The target was small ribosomal subunit protein uS17 from Chloroflexota: MDRKKTRRIGKVISDTPEKTIIVGVSWSQKDRLYKKSTRRLTKLVAHDPKEEAKVGDSVVVEFSKPISKTKKWKLVEVIA

The starting design was an 86-residue minibinder: SMLMMLKERVLAAESPEEAMRIARRLIRMVERAGQYMAARELRRYLRELREVAREPDERRRMDEMNDVTQDIGIVVMRAIVRLANQ

The predicted pose of the binder on its target:
Amino acid sequence: MDRKKTRRIGKVISDTPEKTIIVGVSWSQKDRLYKKSTRRLTKLVAHDPKEEAKVGDSVVVEFSKPISKTKKWKLVEVIA
Amino acid sequence: SMLMMLKERVLAAESPEEAMRIARRLIRMVERAGQYMAARELRRYLRELREVAREPDERRRMDEMNDVTQDIGIVVMRAIVRLANQ
Repeated sequence: MDRKKTRRIGKVISDTPEKTIIVGVSWSQKDRLYKKSTRRLTKLVAHDPKEEAKVGDSVVVEFSKPISKTKKWKLVEVIA
Repeated sequence: SMLMMLKERVLAAESPEEAMRIARRLIRMVERAGQYMAARELRRYLRELREVAREPDERRRMDEMNDVTQDIGIVVMRAIVRLANQ
């Protein structure tokens, strides 16, 4: 069926762990009490096996392939 | 740049209708800049946003919208980089 991979664009917050980056992704979310949208920041942990990304980079990460049993993100591209 | 500003605005959209309005502006801008494949991709996402707007569950509608606007942001950012390298 639909095999579209989930992708996110964000900024690298940390590259301290070996071959791992922490990426900050912003979202809009409705506040159920006040009926208005708010900005939320989600931190994603992504594999960077070649250590291509540095703090401050804009990157694309992709959710792990279905054969992986863990929810993992992987660095796909350093855009800027 | 106007493309960068609109990219940030679409990622911050508070409704599918707002995201659609911004996407239409993005499409016009990338087309005028000769980025025809980017425009084609953005039109696909515009159609997806129309379907998202029909989702009755507010939480699911917002989640689905954010998935689409993230993809839009990726297309636009790639187009910005391509234009900067011309």

The site lay mostly on the target's strands, where hydrophobic I9, W27, V60 and I79 sat among basic R7, R8, K30 and R39. The binder laid helix 4 across this surface, with helix 1 and the following loop alongside. All structures and effects on binding described here came from computational prediction and should be read as plausible estimates, since none was measured. Each round mutated the best design so far, called the parent.

## Round 1: E14→G/D71→E

Binder E14, in the loop, rested against target S37, and D71, in helix 4, formed a salt bridge with target K4. Computationally, the binder carrying both mutations bound more favorably than the parent and replaced it. G14 made a backbone hydrogen bond to target S37, and E71 paired with target R7. Glycine's flexibility and glutamate's longer reach may each have helped.

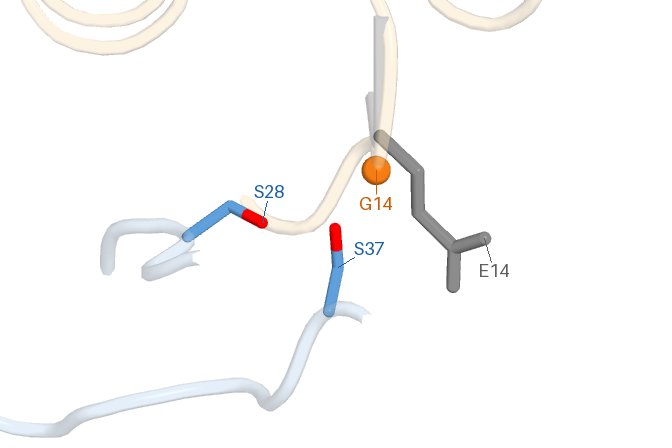
E14→G near target S28 and S37, with the old side chain in gray, the new in orange and target residues in blue. These views use one predicted model apiece and draw its polar contacts as dashes; a bond that most other predictions lack is treated as absent in the text.

## Round 2: G14→L/V81→I

The backbone of G14 bonded to target S37, while V81 in helix 4 touched target I79. Predicted binding after these mutations was sharply reduced. I81 added contact with target A80, but L14 met target S37 without the hydrogen bond, and binder R78 left target I79. The added bulk may have disturbed the fit.

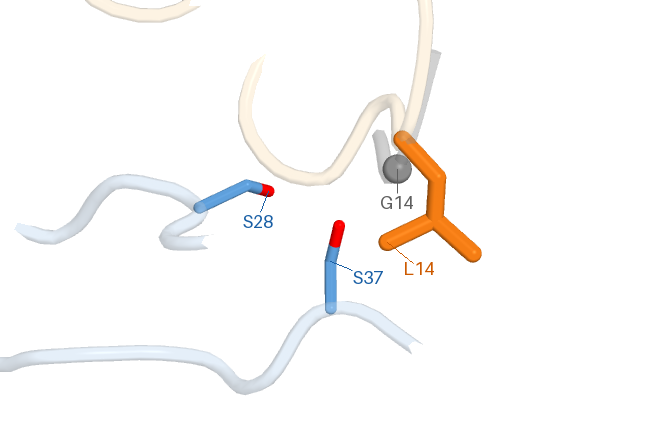
G14→L beside target S28 and S37.

## Round 3: E58→Y/I74→Q/R78→H

Along helix 4, E58 and R78 formed salt bridges with target K30 and E77, respectively, and I74 nestled against target R7, I9 and V60. The variant's modelled grip loosened greatly. It could not be placed reliably, plausibly because two charge pairs were removed while a hydrophobic contact turned polar.

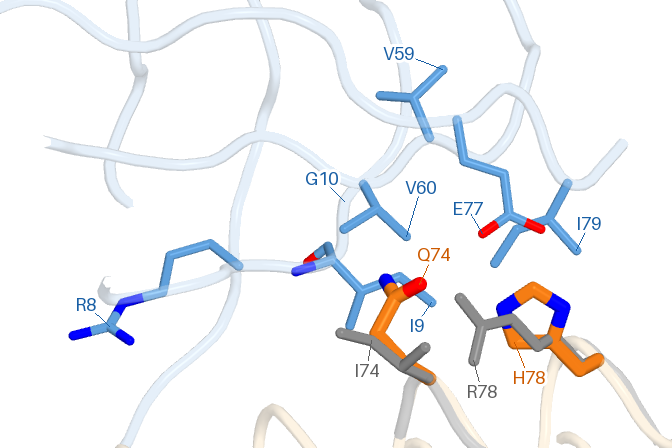
I74→Q/R78→H laid onto the parent's pose, with target R8, I9, G10, V59, V60, E77 and I79.

## Round 4: E8→W/D67→E/V81→L

Binder E8 in helix 1 paired with target R39, D67 in helix 4 paired with target R8, and V81 touched target I79. With these mutations introduced, predicted affinity fell steeply. No dependable binding mode emerged, so the lost charge opposite target R39 remained only one possible cause.

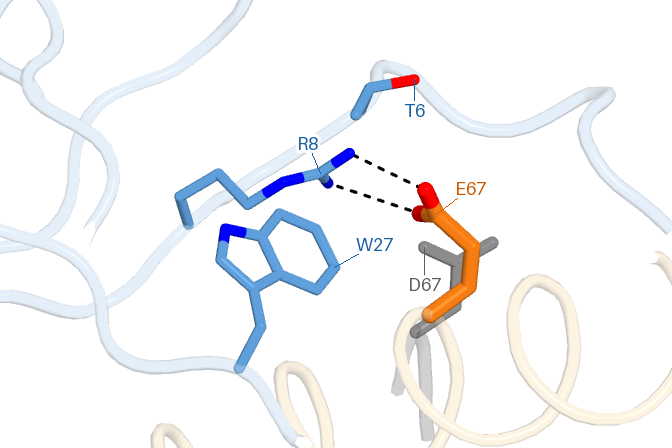
D67→E with target T6, R8 and W27.

## Round 5: M77→Y/V81→W

Binder M77 in helix 4 lay against target I9 and I79, sharing the latter with V81. Computationally, the doubly aromatic variant bound far less favorably than the parent. Its position was uncertain, but two large rings may have overcrowded this patch.

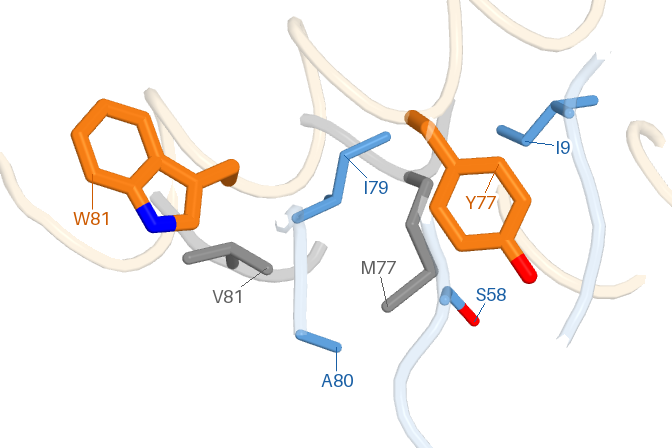
M77→Y/V81→W with target I9, S58, I79 and A80.

## Round 6: Q70→N/E71→G/M77→L

Q70, in helix 4, leaned on target R8 and hydrogen-bonded to the backbone of target I9 and S26. E71 paired with target R7, and M77 covered target I9 and I79. Computed binding was greatly reduced. L77 kept methionine's partners, but the shorter N70 missed target S26 and G71 had no salt bridge. These losses, and glycine's tendency to destabilize helices, probably outweighed new contacts from helix 1.

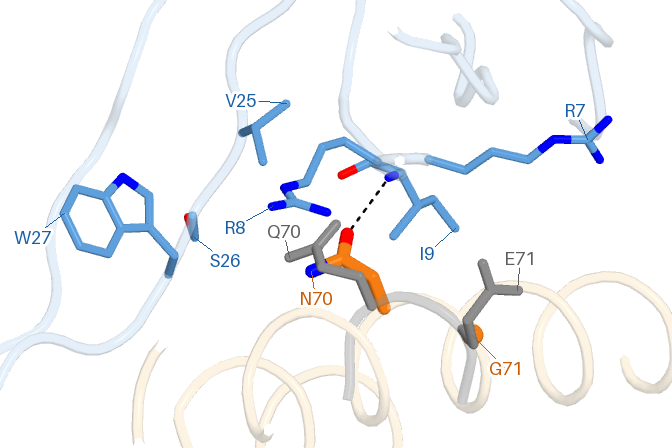
Q70→N/E71→G with target R7, R8, I9, V25, S26 and W27.

## Round 7: M62→Y/M77→F

M62 in helix 4 touched target S28, and M77 touched target I9 and I79. The variant's predicted grip loosened. Yet Y62 hydrogen-bonded to target S28 and the K30 backbone, and F77 extended to target S58 and A80. Elsewhere, G14 lost its bond to target S37 and R78 left target I79, suggesting that accommodating the rings carried a cost.

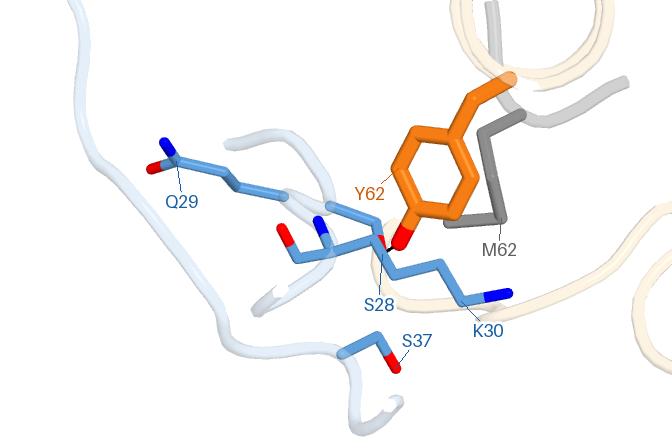
M62→Y with target S28, Q29, K30 and S37.

## Round 8: M62→L/Q70→L

M62 rested on target S28, while the Q70 amide bridged the backbone of target I9 and S26. With both leucines introduced, expected affinity fell sharply, and no trustworthy complex was obtained. A leucine side chain cannot form hydrogen bonds, so loss of that bridge was a likely contributor.

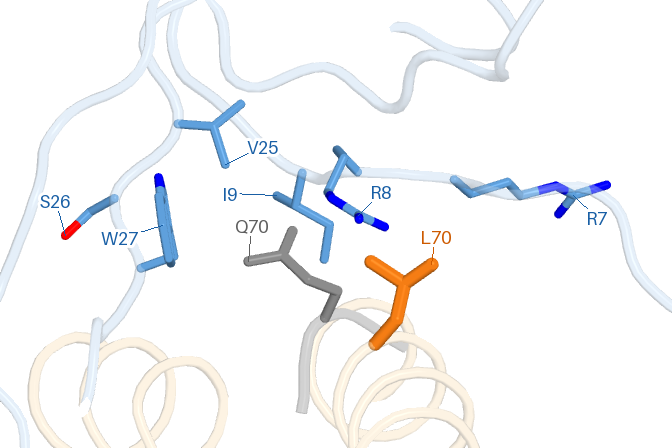
Q70→L facing target R7 to I9 and V25 to W27.

## Round 9: Q70→E/G73→L/M77→Y

All three helix 4 positions met target I9: Q70 bonded to its backbone, G73 grazed it and M77 pressed against it. Computationally, this variant bound much less favorably than the parent, with no clear placement. Glutamate lacks glutamine's hydrogen-bond donor, and the larger neighbors may also have crowded target I9.

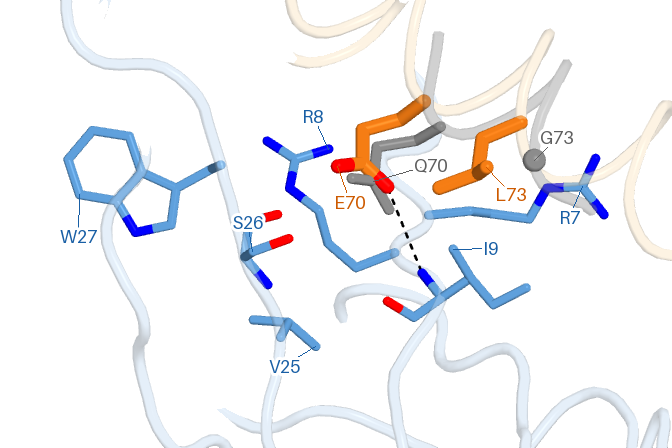
Q70→E/G73→L with target R7 to I9 and V25 to W27.

## Round 10: D67→I/G73→Q

D67 formed a salt bridge with target R8, and G73 only brushed target I9. Predicted binding after the pair was much reduced. The binder's orientation was unresolved, and either the missing charge or the new bulk could have been responsible.

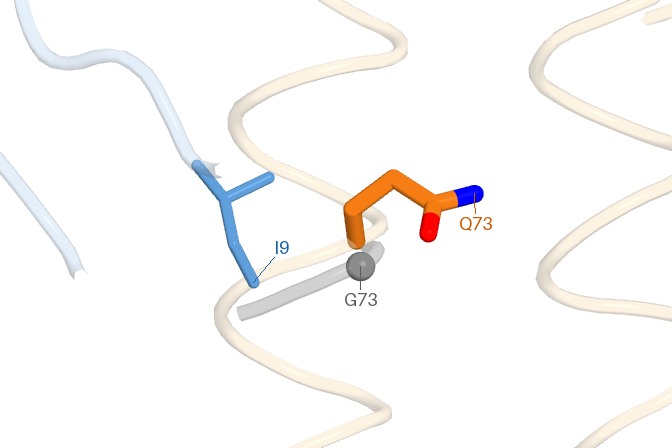
G73→Q beside target I9.

## Round 11: L11→A/M62→H/R78→K

L11 in helix 1 skimmed target S26 to S28, and M62 touched target S28. R78 contacted target E77 and I79 but lay near the like charge of target R7. The variant's modelled grip tightened, and it became the parent.

A11 formed a backbone-to-backbone hydrogen bond with target S28. H62 bonded to that serine's side chain and backbone and touched target K30, although G14 lost its bond to target S37. K78 kept arginine's favorable contacts without the close approach to target R7. Both added hydrogen bonding and reduced repulsion may have contributed.

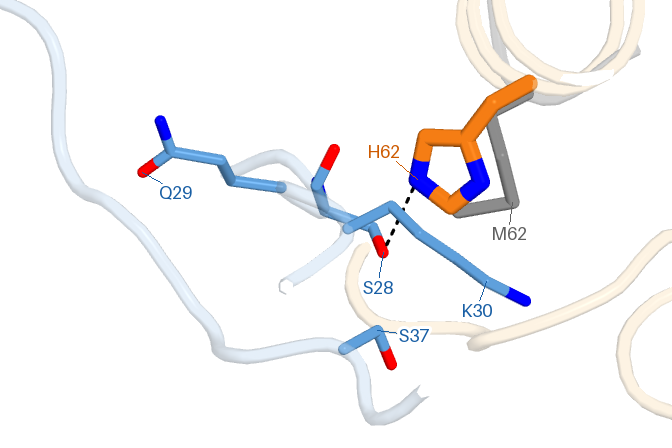
M62→H with target S28, Q29, K30 and S37.

## Round 12: N66→H/K78→R

N66 in helix 4 lay against target W27 and S28, bonding to the latter's backbone, while K78 met target E77 and I79. With these mutations introduced, computed affinity fell. H66 bonded to target R8 instead, A11 and H62 each lost a bond to target S28, and R78 again approached target R7. A disrupted network and renewed repulsion were both plausible causes.

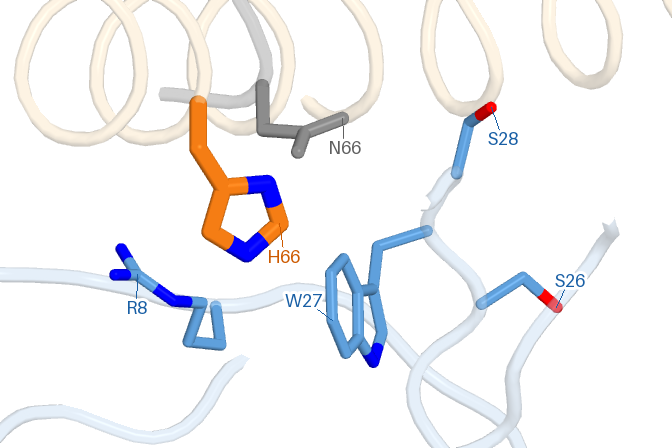
N66→H with target R8, S26, W27 and S28.

## Round 13: A12→V/M77→Q

A12 in helix 1 touched target R39, and M77 touched target I9 and I79. Computationally, the binder carrying this pair bound more favorably than the parent, and both mutations were carried forward. V12 additionally reached target W27 and Q77 reached target S58, although A11 lost its backbone bond. Broader packing without aromatic bulk probably compensated.

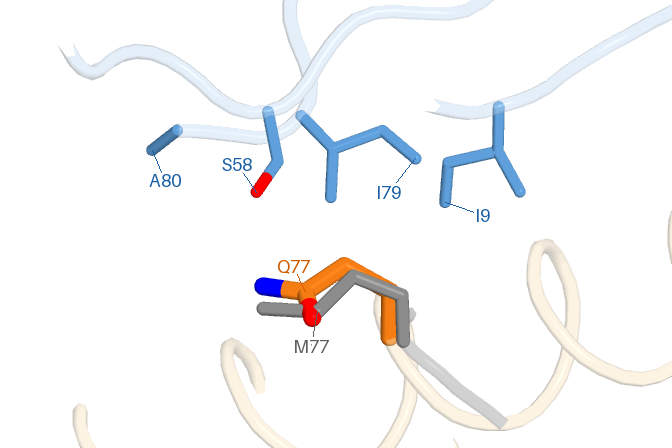
M77→Q with target I9, S58, I79 and A80.

## Round 14: A11→G/E71→D

A11 now made only glancing contact with target S26 to S28, and E71 paired with target R7. Predicted binding after these mutations was reduced. G11 sat much as alanine had, whereas D71 returned to target K4. Together with round 1, this suggested a preference for the bridge to target R7, though glycine may also have weakened helix 1.

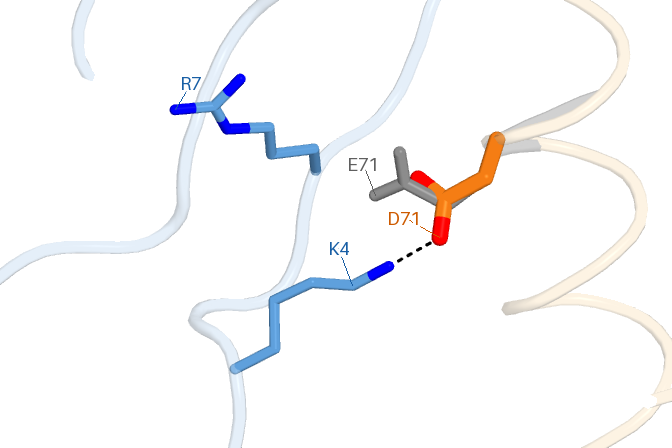
E71→D with target K4 and R7.

## Round 15: E58→D/G73→Y

Binder E58 lay along target K30 in a salt bridge, and G73 grazed target I9. The variant's computed grip loosened markedly. D58 made no lasting contact, presumably for lack of reach. Y73 did rest on target I9, but its ring may have hindered close seating of the helix.

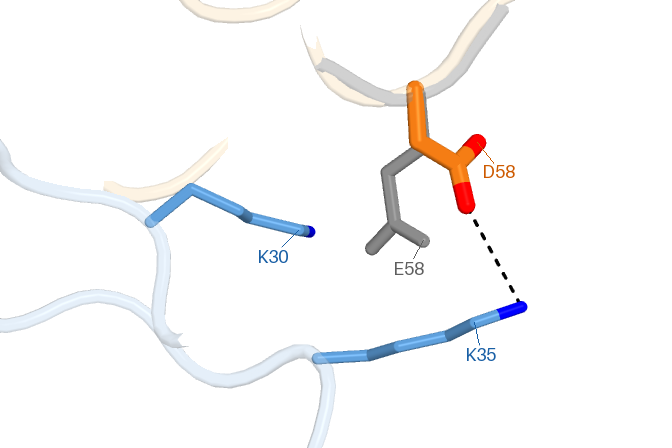
E58→D with target K30 and K35.

## Round 16: G14→S/Q70→E

G14 lightly touched target S28, K30 and S37, while Q70 held its bonds to the target backbone. With both mutations introduced, predicted affinity fell steeply, leaving no reliable arrangement to inspect. As in round 9, a carboxylate probably could not substitute for the amide, though serine's share was unknown.

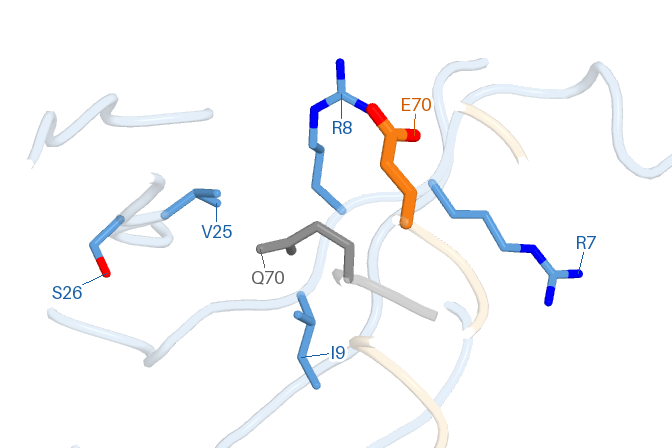
Q70→E with target R7, R8, I9, V25 and S26.

## Round 17: M65→H/Q70→I

M65 in helix 4 scarcely reached target S28, and Q70 engaged target R8, I9 and S26. Computationally, this variant bound far less favorably than the parent. H65 found no stable partner, and I70 retained only target R8. Binder D67 lost its salt bridge and N66 its packing, suggesting that the disturbance spread along the helix.

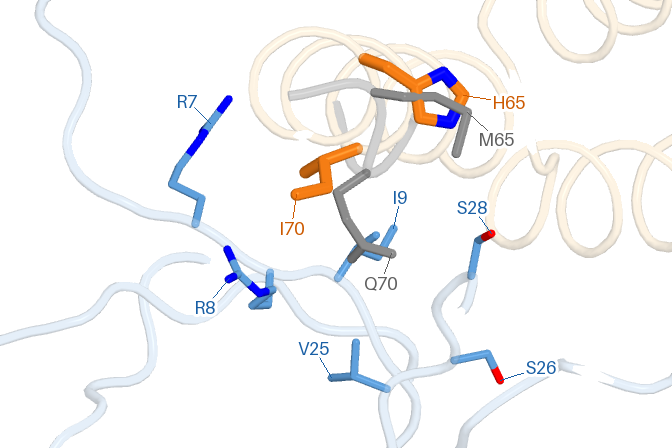
M65→H/Q70→I with target R7, R8, I9, V25, S26 and S28.

## What the predictions favor

The best design came from round 13. It carried L11→A/A12→V/E14→G/M62→H/D71→E/M77→Q/R78→K and was predicted to bind far better than the start, through a confidently modelled interface.

Its sequence was: SMLMMLKERVAVAGSPEEAMRIARRLIRMVERAGQYMAARELRRYLRELREVAREPDERRRHDEMNDVTQEIGIVVQKAIVRLANQ

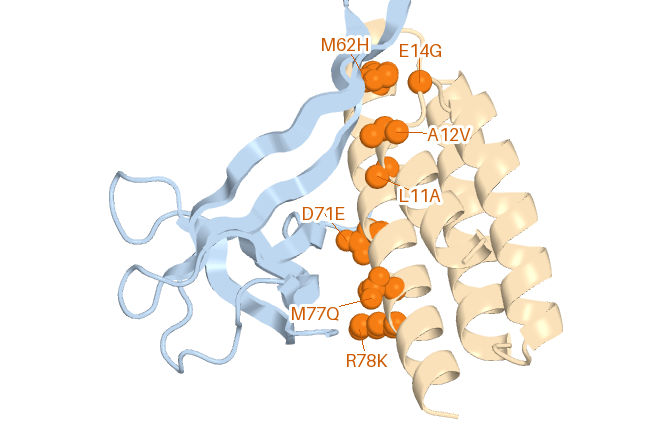
The final complex, with the target in pale blue, the binder in pale orange and side chains that differ from the start as orange spheres.

Because mutations always came in groups, preferences at single positions remained inferences. The predictions favored polar side chains on helix 4 that hydrogen-bond to the target's strand backbone: glutamine at 70 for target I9 and S26, and histidine at 62 with asparagine at 66 for target S28. They also favored complementary charges of suitable length, with binder E58, D67, E71 and K78 facing target K30, R8, R7 and E77, respectively. Moderately sized side chains supplied the packing: V12 against target W27 and R39, I74 against target I9 and V60, and Q77 against target I9 and I79.

The clearest change to avoid was replacing Q70, since every variant that did so fared far worse. The predictions also argued against aromatic rings at binder position 77, larger residues at 73 or 81, and shorter acids at 58 or 71. Extra contact from bulky side chains appeared to matter less than keeping the hydrogen bonds and salt bridges of helix 4 in place.